How does a protein grip a surface that is greasy in the middle and charged around the edges? The site before us has leucines and isoleucines on a helix and the strands beside it, with lysines and acidic residues close by. A binder has to cover the hydrocarbon without stranding a charge away from water or a partner.

Our target comes from a marine sediment metagenome and carries a putative pyridoxamine 5'-phosphate oxidase domain. Our binder is a nanobody, numbered sequentially along its chain. Every structure and binding effect we discuss is computed, and none is measured.

The target: METSDYKEKDIVFALIEEFEHSKEKPNRPALIILKKEENNFLVCGFSHNEWKKAKNIKISNDSLKWGKLFAGASFINISKPKNIPINNIDYKIGEIEQEVYDIILIELSKPKKLRKNLTVIVKHITD

The starting nanobody: QVQLVESGGGLVQAGGSLRLSCAASGRTVEFLSRGWFRQAPGKEREFVAAINWNGRSTYYADSVKGRFTISRDNAKNTVYLQMNSLKPEDTAVYYCAAAIFFDDDDVDEGDVDYWGQGTQVTVSS

Here is the predicted structure of the unmutated complex.
Amino acid sequence: METSDYKEKDIVFALIEEFEHSKEKPNRPALIILKKEENNFLVCGFSHNEWKKAKNIKISNDSLKWGKLFAGASFINISKPKNIPINNIDYKIGEIEQEVYDIILIELSKPKKLRKNLTVIVKHITD
Amino acid sequence: QVQLVESGGGLVQAGGSLRLSCAASGRTVEFLSRGWFRQAPGKEREFVAAINWNGRSTYYADSVKGRFTISRDNAKNTVYLQMNSLKPEDTAVYYCAAAIFFDDDDVDEGDVDYWGQGTQVTVSS
Repeated sequence: METSDYKEKDIVFALIEEFEHSKEKPNRPALIILKKEENNFLVCGFSHNEWKKAKNIKISNDSLKWGKLFAGASFINISKPKNIPINNIDYKIGEIEQEVYDIILIELSKPKKLRKNLTVIVKHITD
Repeated sequence: QVQLVESGGGLVQAGGSLRLSCAASGRTVEFLSRGWFRQAPGKEREFVAAINWNGRSTYYADSVKGRFTISRDNAKNTVYLQMNSLKPEDTAVYYCAAAIFFDDDDVDEGDVDYWGQGTQVTVSS
């Protein structure tokens, strides 16, 4: 088995949350926000729909440096980043562009006090 | 990978001043909030001060307000803690911290993404 080297900006298929009352343990696409010590990562999850009571980043496949989001466009929940160990990561599915990652970091650094859902649409500018 | 290195700790007389520095490496650090925590012998680590990524918001524990000032120099990726009017109860190991976001209502060590190694500050009478 080959050890993968995951980095910031990678999109991975991973287990983000453990559901004690559920027999389902769905992996989902996740964006690696920070690579941390001891093979731990801060990640944000993707979904097809906006996350409720959350700040959302909407991206599409044209915001990826490589790879593909199977639904074409996805929402990233940046209100609840999660720490996960490397063993929760299944495999890489892509990488976002640097300028998209920078915008996400800036949005993550802003206050998260929400009364309603907020969605920031991030587009990639290709030269 | 973000790494944080504290410096400037030492022994100082009560009423004196000391300036701690926290140098950071890694590109991501310029987007992070930075802060200081401290741990006195036999006590839990406690929040001291924080500054957001663009330097516009600062937060202080009540025990240090008016005496300590946090600042950042983004060109050097360095955060400073100016400690004035030091008291023996300020004696502790001071830890530099970095996080995506520190909540201004409730700064908690559980929010910290990166820690420094710590620097000892000893305030003698």

In the starting model, the binder's CDR1 and CDR2 meet the helix around target D102 and I106. Its CDR3 reaches from the strand bearing target L34 and K36 to the loop after the helix. This design is the current lead, and each mutant is built on, and compared with, the lead of the moment.

## Positions 27 and 114

We begin with R27→P + Y114→I, and the predicted change in binding is a decrease. In the lead, R27 of CDR1 forms a salt bridge with target D102. Y114 of CDR3 lies against target L34 and K36 and hydrogen-bonds to the backbone of K35. Proline has no charge and isoleucine no hydroxyl, so either loss could matter, but the mutant cannot be placed reliably on the target. We keep the lead.

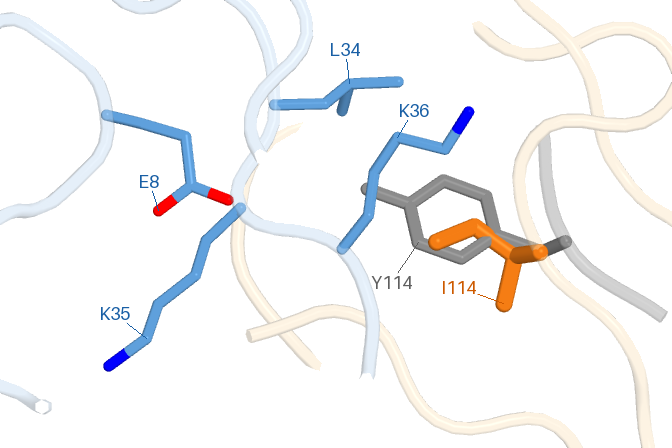
Y114→I near target L34, K35 and K36, with the old side chain gray, the new one orange and target residues blue. Here and below, any dashes link polar atoms that lie close in one sampled model; a bond that most other predictions lack is treated as absent in the text.

## Positions 101 and 113

The sequence containing F101→V + D113→E, both in CDR3, is predicted to bind much more tightly. The phenylalanine rests on target S109, K110 and P111, whereas the smaller valine touches S109 and K112. Glutamate at 113 keeps the aspartate's contact with target L34 and its salt bridge to K36. Elsewhere, binder D111 gains a salt bridge to target K112. Perhaps removing the ring lets the loop settle closer, though we cannot divide the credit between the edits. This becomes the current lead.

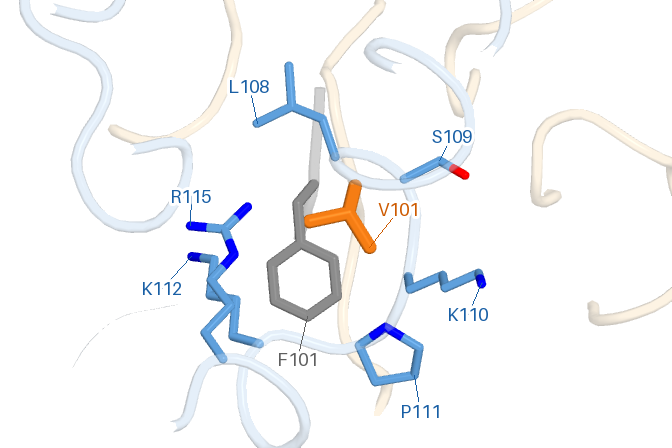
F101→V beside target S109, K110, P111 and K112.

## Position 54

For N54→D in CDR2, the computed verdict is roughly neutral. Neither side chain makes lasting contact with the target, so the added charge presumably faces water. The edit is not kept.

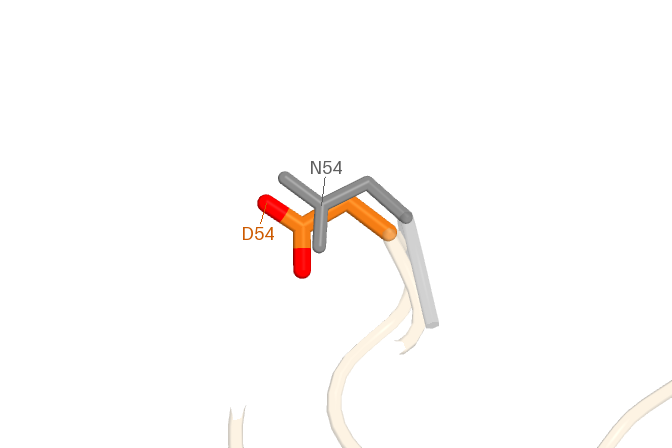
N54→D, with no target residue near enough to be drawn.

## Position 101

Now we modify the binder through V101→I, and its predicted affinity falls sharply. Valine sits against target S109 and K112, while the isoleucine mutant yields no trustworthy complex. The difference is a single methylene, which suggests tight space. Yet the starting phenylalanine finds a pose with somewhat different neighbours, so size alone is an incomplete explanation. Valine stays.

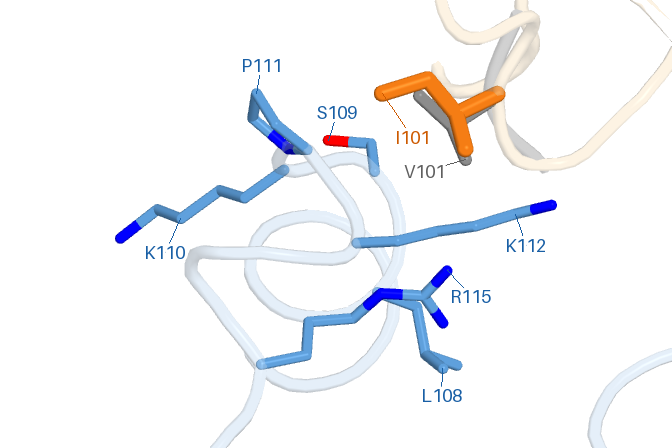
V101→I among target S109, P111 and K112.

## Position 27

R27→L has an unfavorable effect on modelled binding. The arginine leans on target Q98 and pairs with D102, and leucine holds on to neither. Binder T28 also loses its hydrogen bond to target E8, F31 comes off D102, and W53 comes off I106. A new contact between binder E113 and target L42 does not compensate. The arginine seems to steady this whole side of the interface, and we keep it.

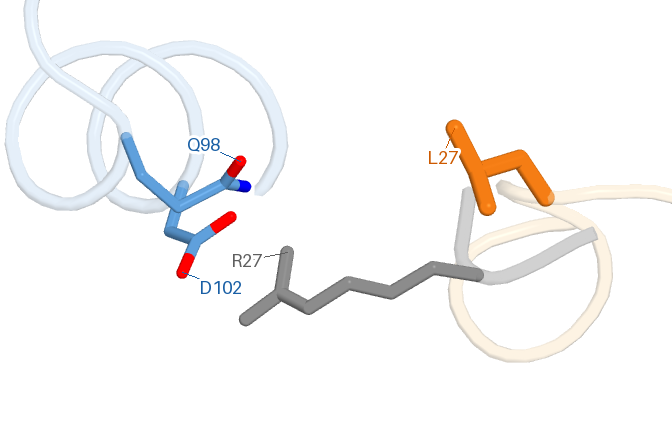
R27→L next to target Q98 and D102.

## Positions 27 and 103

With R27→K + D103→R, the predicted change is a large decrease, and no dependable pose emerges. Lysine keeps the charge at 27, but has less reach and fewer hydrogen-bond donors to offer target D102. In CDR3, D103 lies against target K112, so an arginine there may be repelled. Either edit could be responsible, and both are dropped.

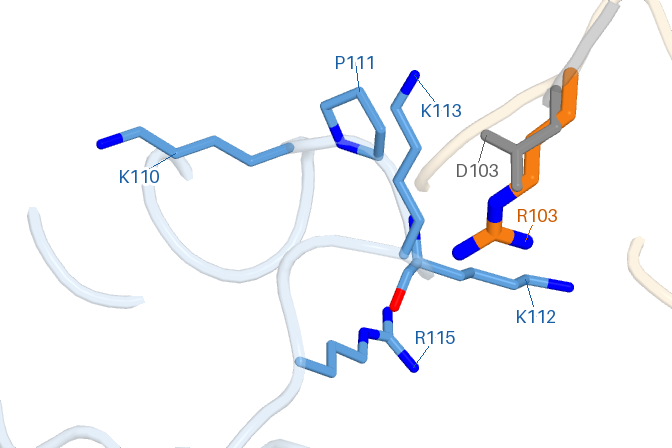
D103→R near target P111, K112 and R115, with the mutant overlaid on the lead's pose.

## Positions 28, 32 and 53

The sequence containing T28→L + L32→T + W53→D is expected to bind far more loosely. In the lead, T28 hydrogen-bonds to target E8, and L32 only grazes target L34. W53 covers target I106 and S109 and hydrogen-bonds to the serine. The edits remove a hydroxyl beside an acid and put a carboxylate where a ring covered hydrocarbon. With no reliable structure for the mutant, these are only suspects, and the lead stands.

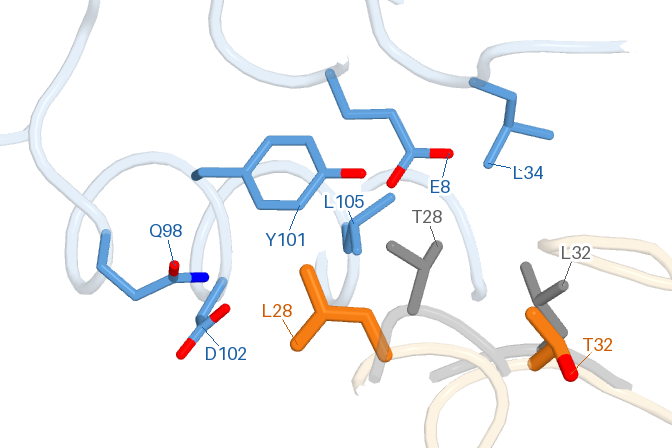
T28→L + L32→T near target E8, L34 and Y101, with the mutant overlaid on the lead's pose.

## Position 53

For W53→R in CDR2, the computed verdict is stabilizing. Arginine keeps the packing and the hydrogen bond at target S109, though it gives up the tryptophan's contact with I106 in this model. Binder E113 also picks up target L42. A long, flexible donor may suit this partly polar spot better than a rigid ring, but the contacts do not fully explain the gain. This is now the current lead.

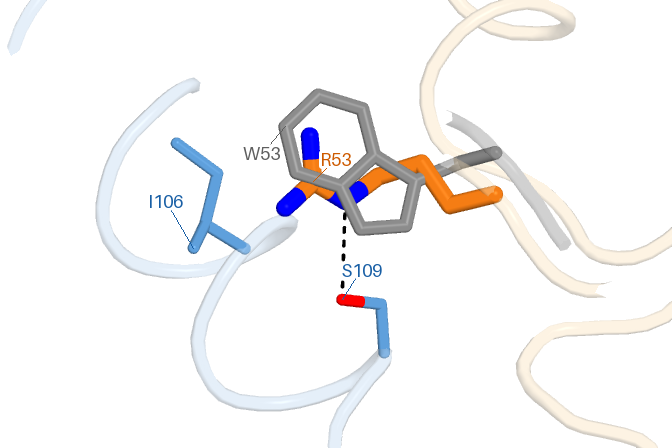
W53→R beside target I106 and S109.

## Positions 27, 31 and 113

Through R27→H + F31→I + E113→S, predicted affinity falls steeply. Histidine hydrogen-bonds to target E8 instead of pairing with D102, and binder T28 loses its own bond to E8. F31, in CDR1, spans target D102, L105 and I106, whereas isoleucine reaches only L105. Serine still touches target K36, but without the salt bridge or the contacts with L34 and L42. Binder I100 leaves L42 as well. With losses at every edited site, we cannot single out a cause, and we keep none of these edits.

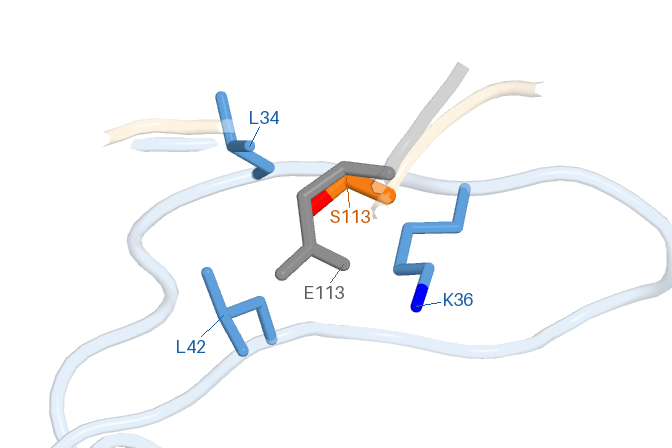
E113→S facing target L34, K36 and L42.

## Positions 54, 100 and 104

N54→D + I100→L + D104→E has a favorable effect on modelled binding. Positions 54 and 104 stay clear of the target before and after. At 100, in CDR3, leucine sits on the same target residues as isoleucine: L34, L42 and L108. Moving the side chain's branch outward may improve the fit to this greasy patch. That is only a guess, since the contacts are unchanged and the leucine is not tested alone. All three edits enter the current lead.

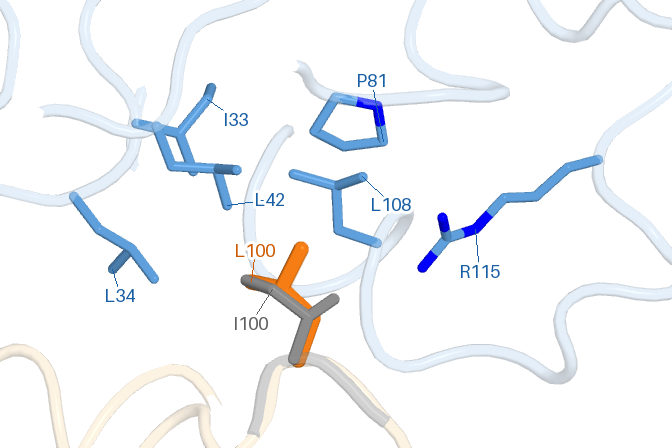
I100→L against target L34, L42 and L108.

## Positions 28 and 31

For T28→K + F31→N, the predicted change is a large decrease. You might expect lysine to pair with target E8, but it merely rests against E8 and Y101, and the threonine's hydrogen bond is gone. Asparagine just brushes target L105, abandoning the helix surface that phenylalanine covers. Binder R27 also loses target Q98 and D102, which suggests that the CDR1 contacts depend on one another. The lead is unchanged.

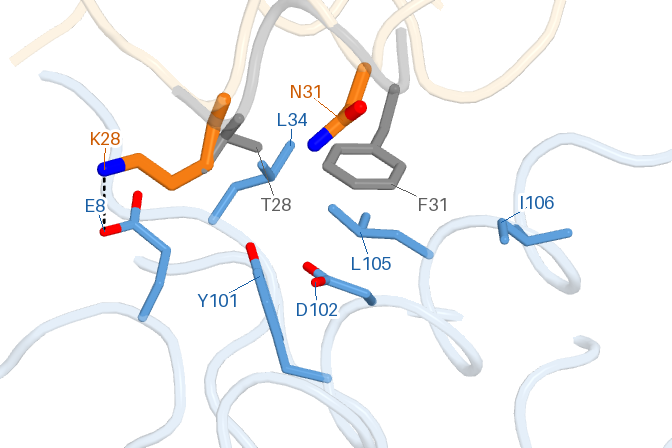
T28→K + F31→N near target E8, Y101, D102, L105 and I106.

## Positions 101, 103 and 113

The sequence containing V101→D + D103→Q + E113→D is predicted to bind much more loosely. Aspartate at 101 only skims target K110, P111 and K112, despite the positive charges on offer. Glutamine gives up D103's contact with target P111 and its hydrogen bond to the K112 backbone, and binder D111 loses its salt bridge to K112. The shorter acid at 113 still pairs with target K36 but no longer reaches L42. The loosened hold around K112 is a plausible cause, though not an isolated one. We set this mutant aside.

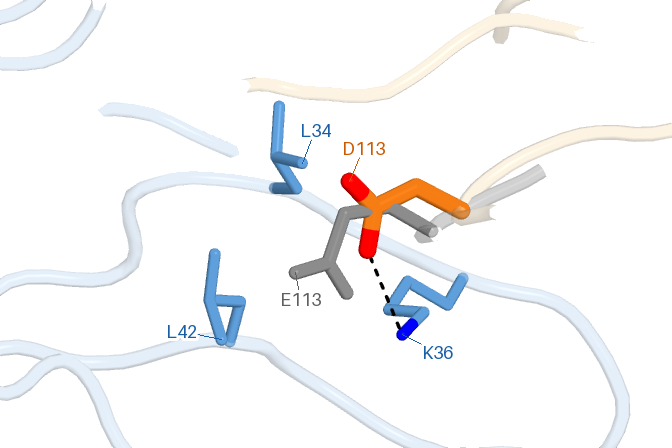
E113→D beside target L34, K36 and L42.

## Position 31

For F31→W, the computed verdict is destabilizing. Tryptophan covers the same target residues, D102, L105 and I106, so the contacts do not account for the loss. The larger ring may simply sit less comfortably on the helix. Phenylalanine stays.

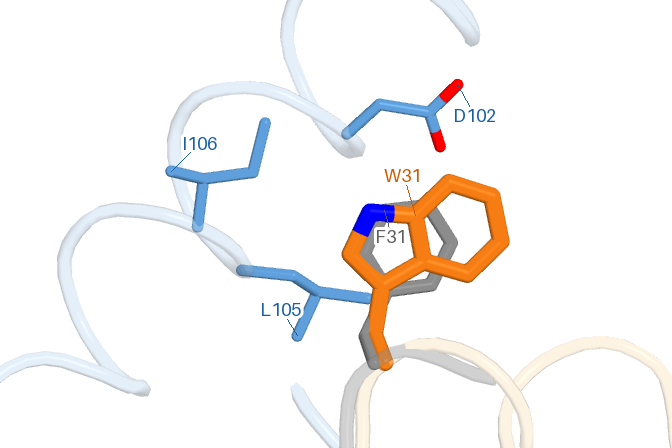
F31→W over target D102, L105 and I106.

## Positions 31 and 114

We modify the binder through F31→Y + Y114→W, and its predicted affinity falls a long way. Tyrosine keeps the helix contacts and adds a hydrogen bond to target D102. Tryptophan stays on target L34 and K36, but trades the hydrogen bond to the K35 backbone for one to E37. Meanwhile, binder R27 leaves target Q98 and T28 loses its bond to E8. New hydrogen bonds may not repay the disturbance to existing ones. Neither edit is kept.

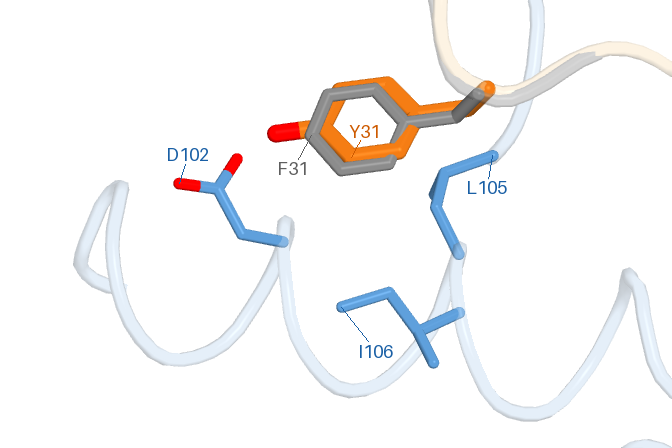
F31→Y over target D102, L105 and I106.

## Positions 31 and 114 again

F31→D + Y114→V has a strongly unfavorable effect on modelled binding. Aspartate still touches target L105, but loses I106 and sits close to D102, where like charges should repel. Valine gives up all of the tyrosine's hold on the target strand. The binder seems to shift: its V2 makes a backbone hydrogen bond with target K35, its T28 meets L34 and Y101, and its R27 leaves Q98. The new contacts do not make up the difference, and the lead stands.

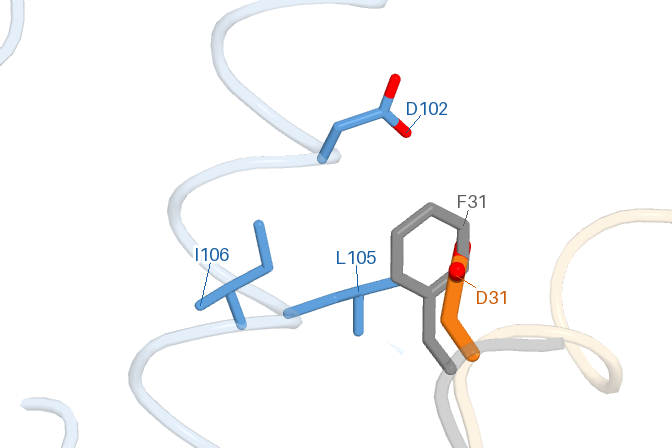
F31→D near target D102, L105 and I106.

## What the target asks for

The best design overall carries W53→R + N54→D + I100→L + F101→V + D104→E + D113→E. It has a confidently modelled interface and is predicted to bind far better than the start.

Its sequence: QVQLVESGGGLVQAGGSLRLSCAASGRTVEFLSRGWFRQAPGKEREFVAAINRDGRSTYYADSVKGRFTISRDNAKNTVYLQMNSLKPEDTAVYYCAAALVFDEDDVDEGDVEYWGQGTQVTVSS

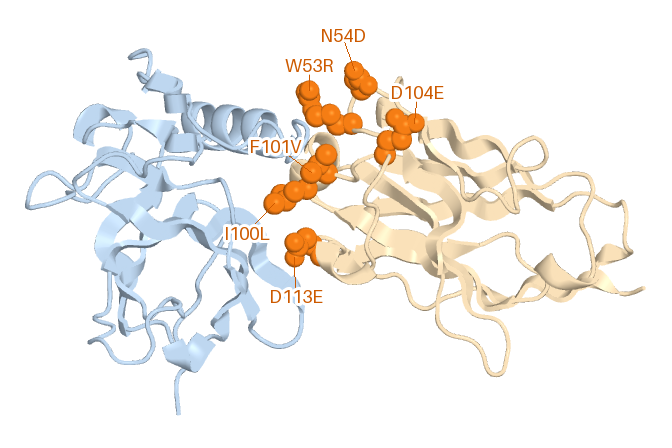
The final complex, with the target pale blue, the binder pale orange and side chains that differ from the start as orange spheres.

Along the target helix, the predictions favor arginine at binder position 27 to pair with D102, and phenylalanine at 31 to cover L105 and I106. Threonine at 28 supplies a hydrogen bond to target E8. Arginine is preferred to tryptophan at 53, where it lies on target I106 and S109 in the final model.

In CDR3, they favor an aliphatic side chain at 100 for the patch of target L34, L42 and L108, and a compact valine at 101. Aspartates at 103 and 111 engage target K112, glutamate at 113 pairs with K36, and tyrosine at 114 bonds to the K35 backbone. Several of these preferences rest on combined edits, so hold them loosely.

The predictions argue against leucine at 27, tryptophan at 31 and isoleucine at 101, each tested alone. More tentatively, avoid small polar residues at 31, and avoid placing like charges beside target D102 or K112.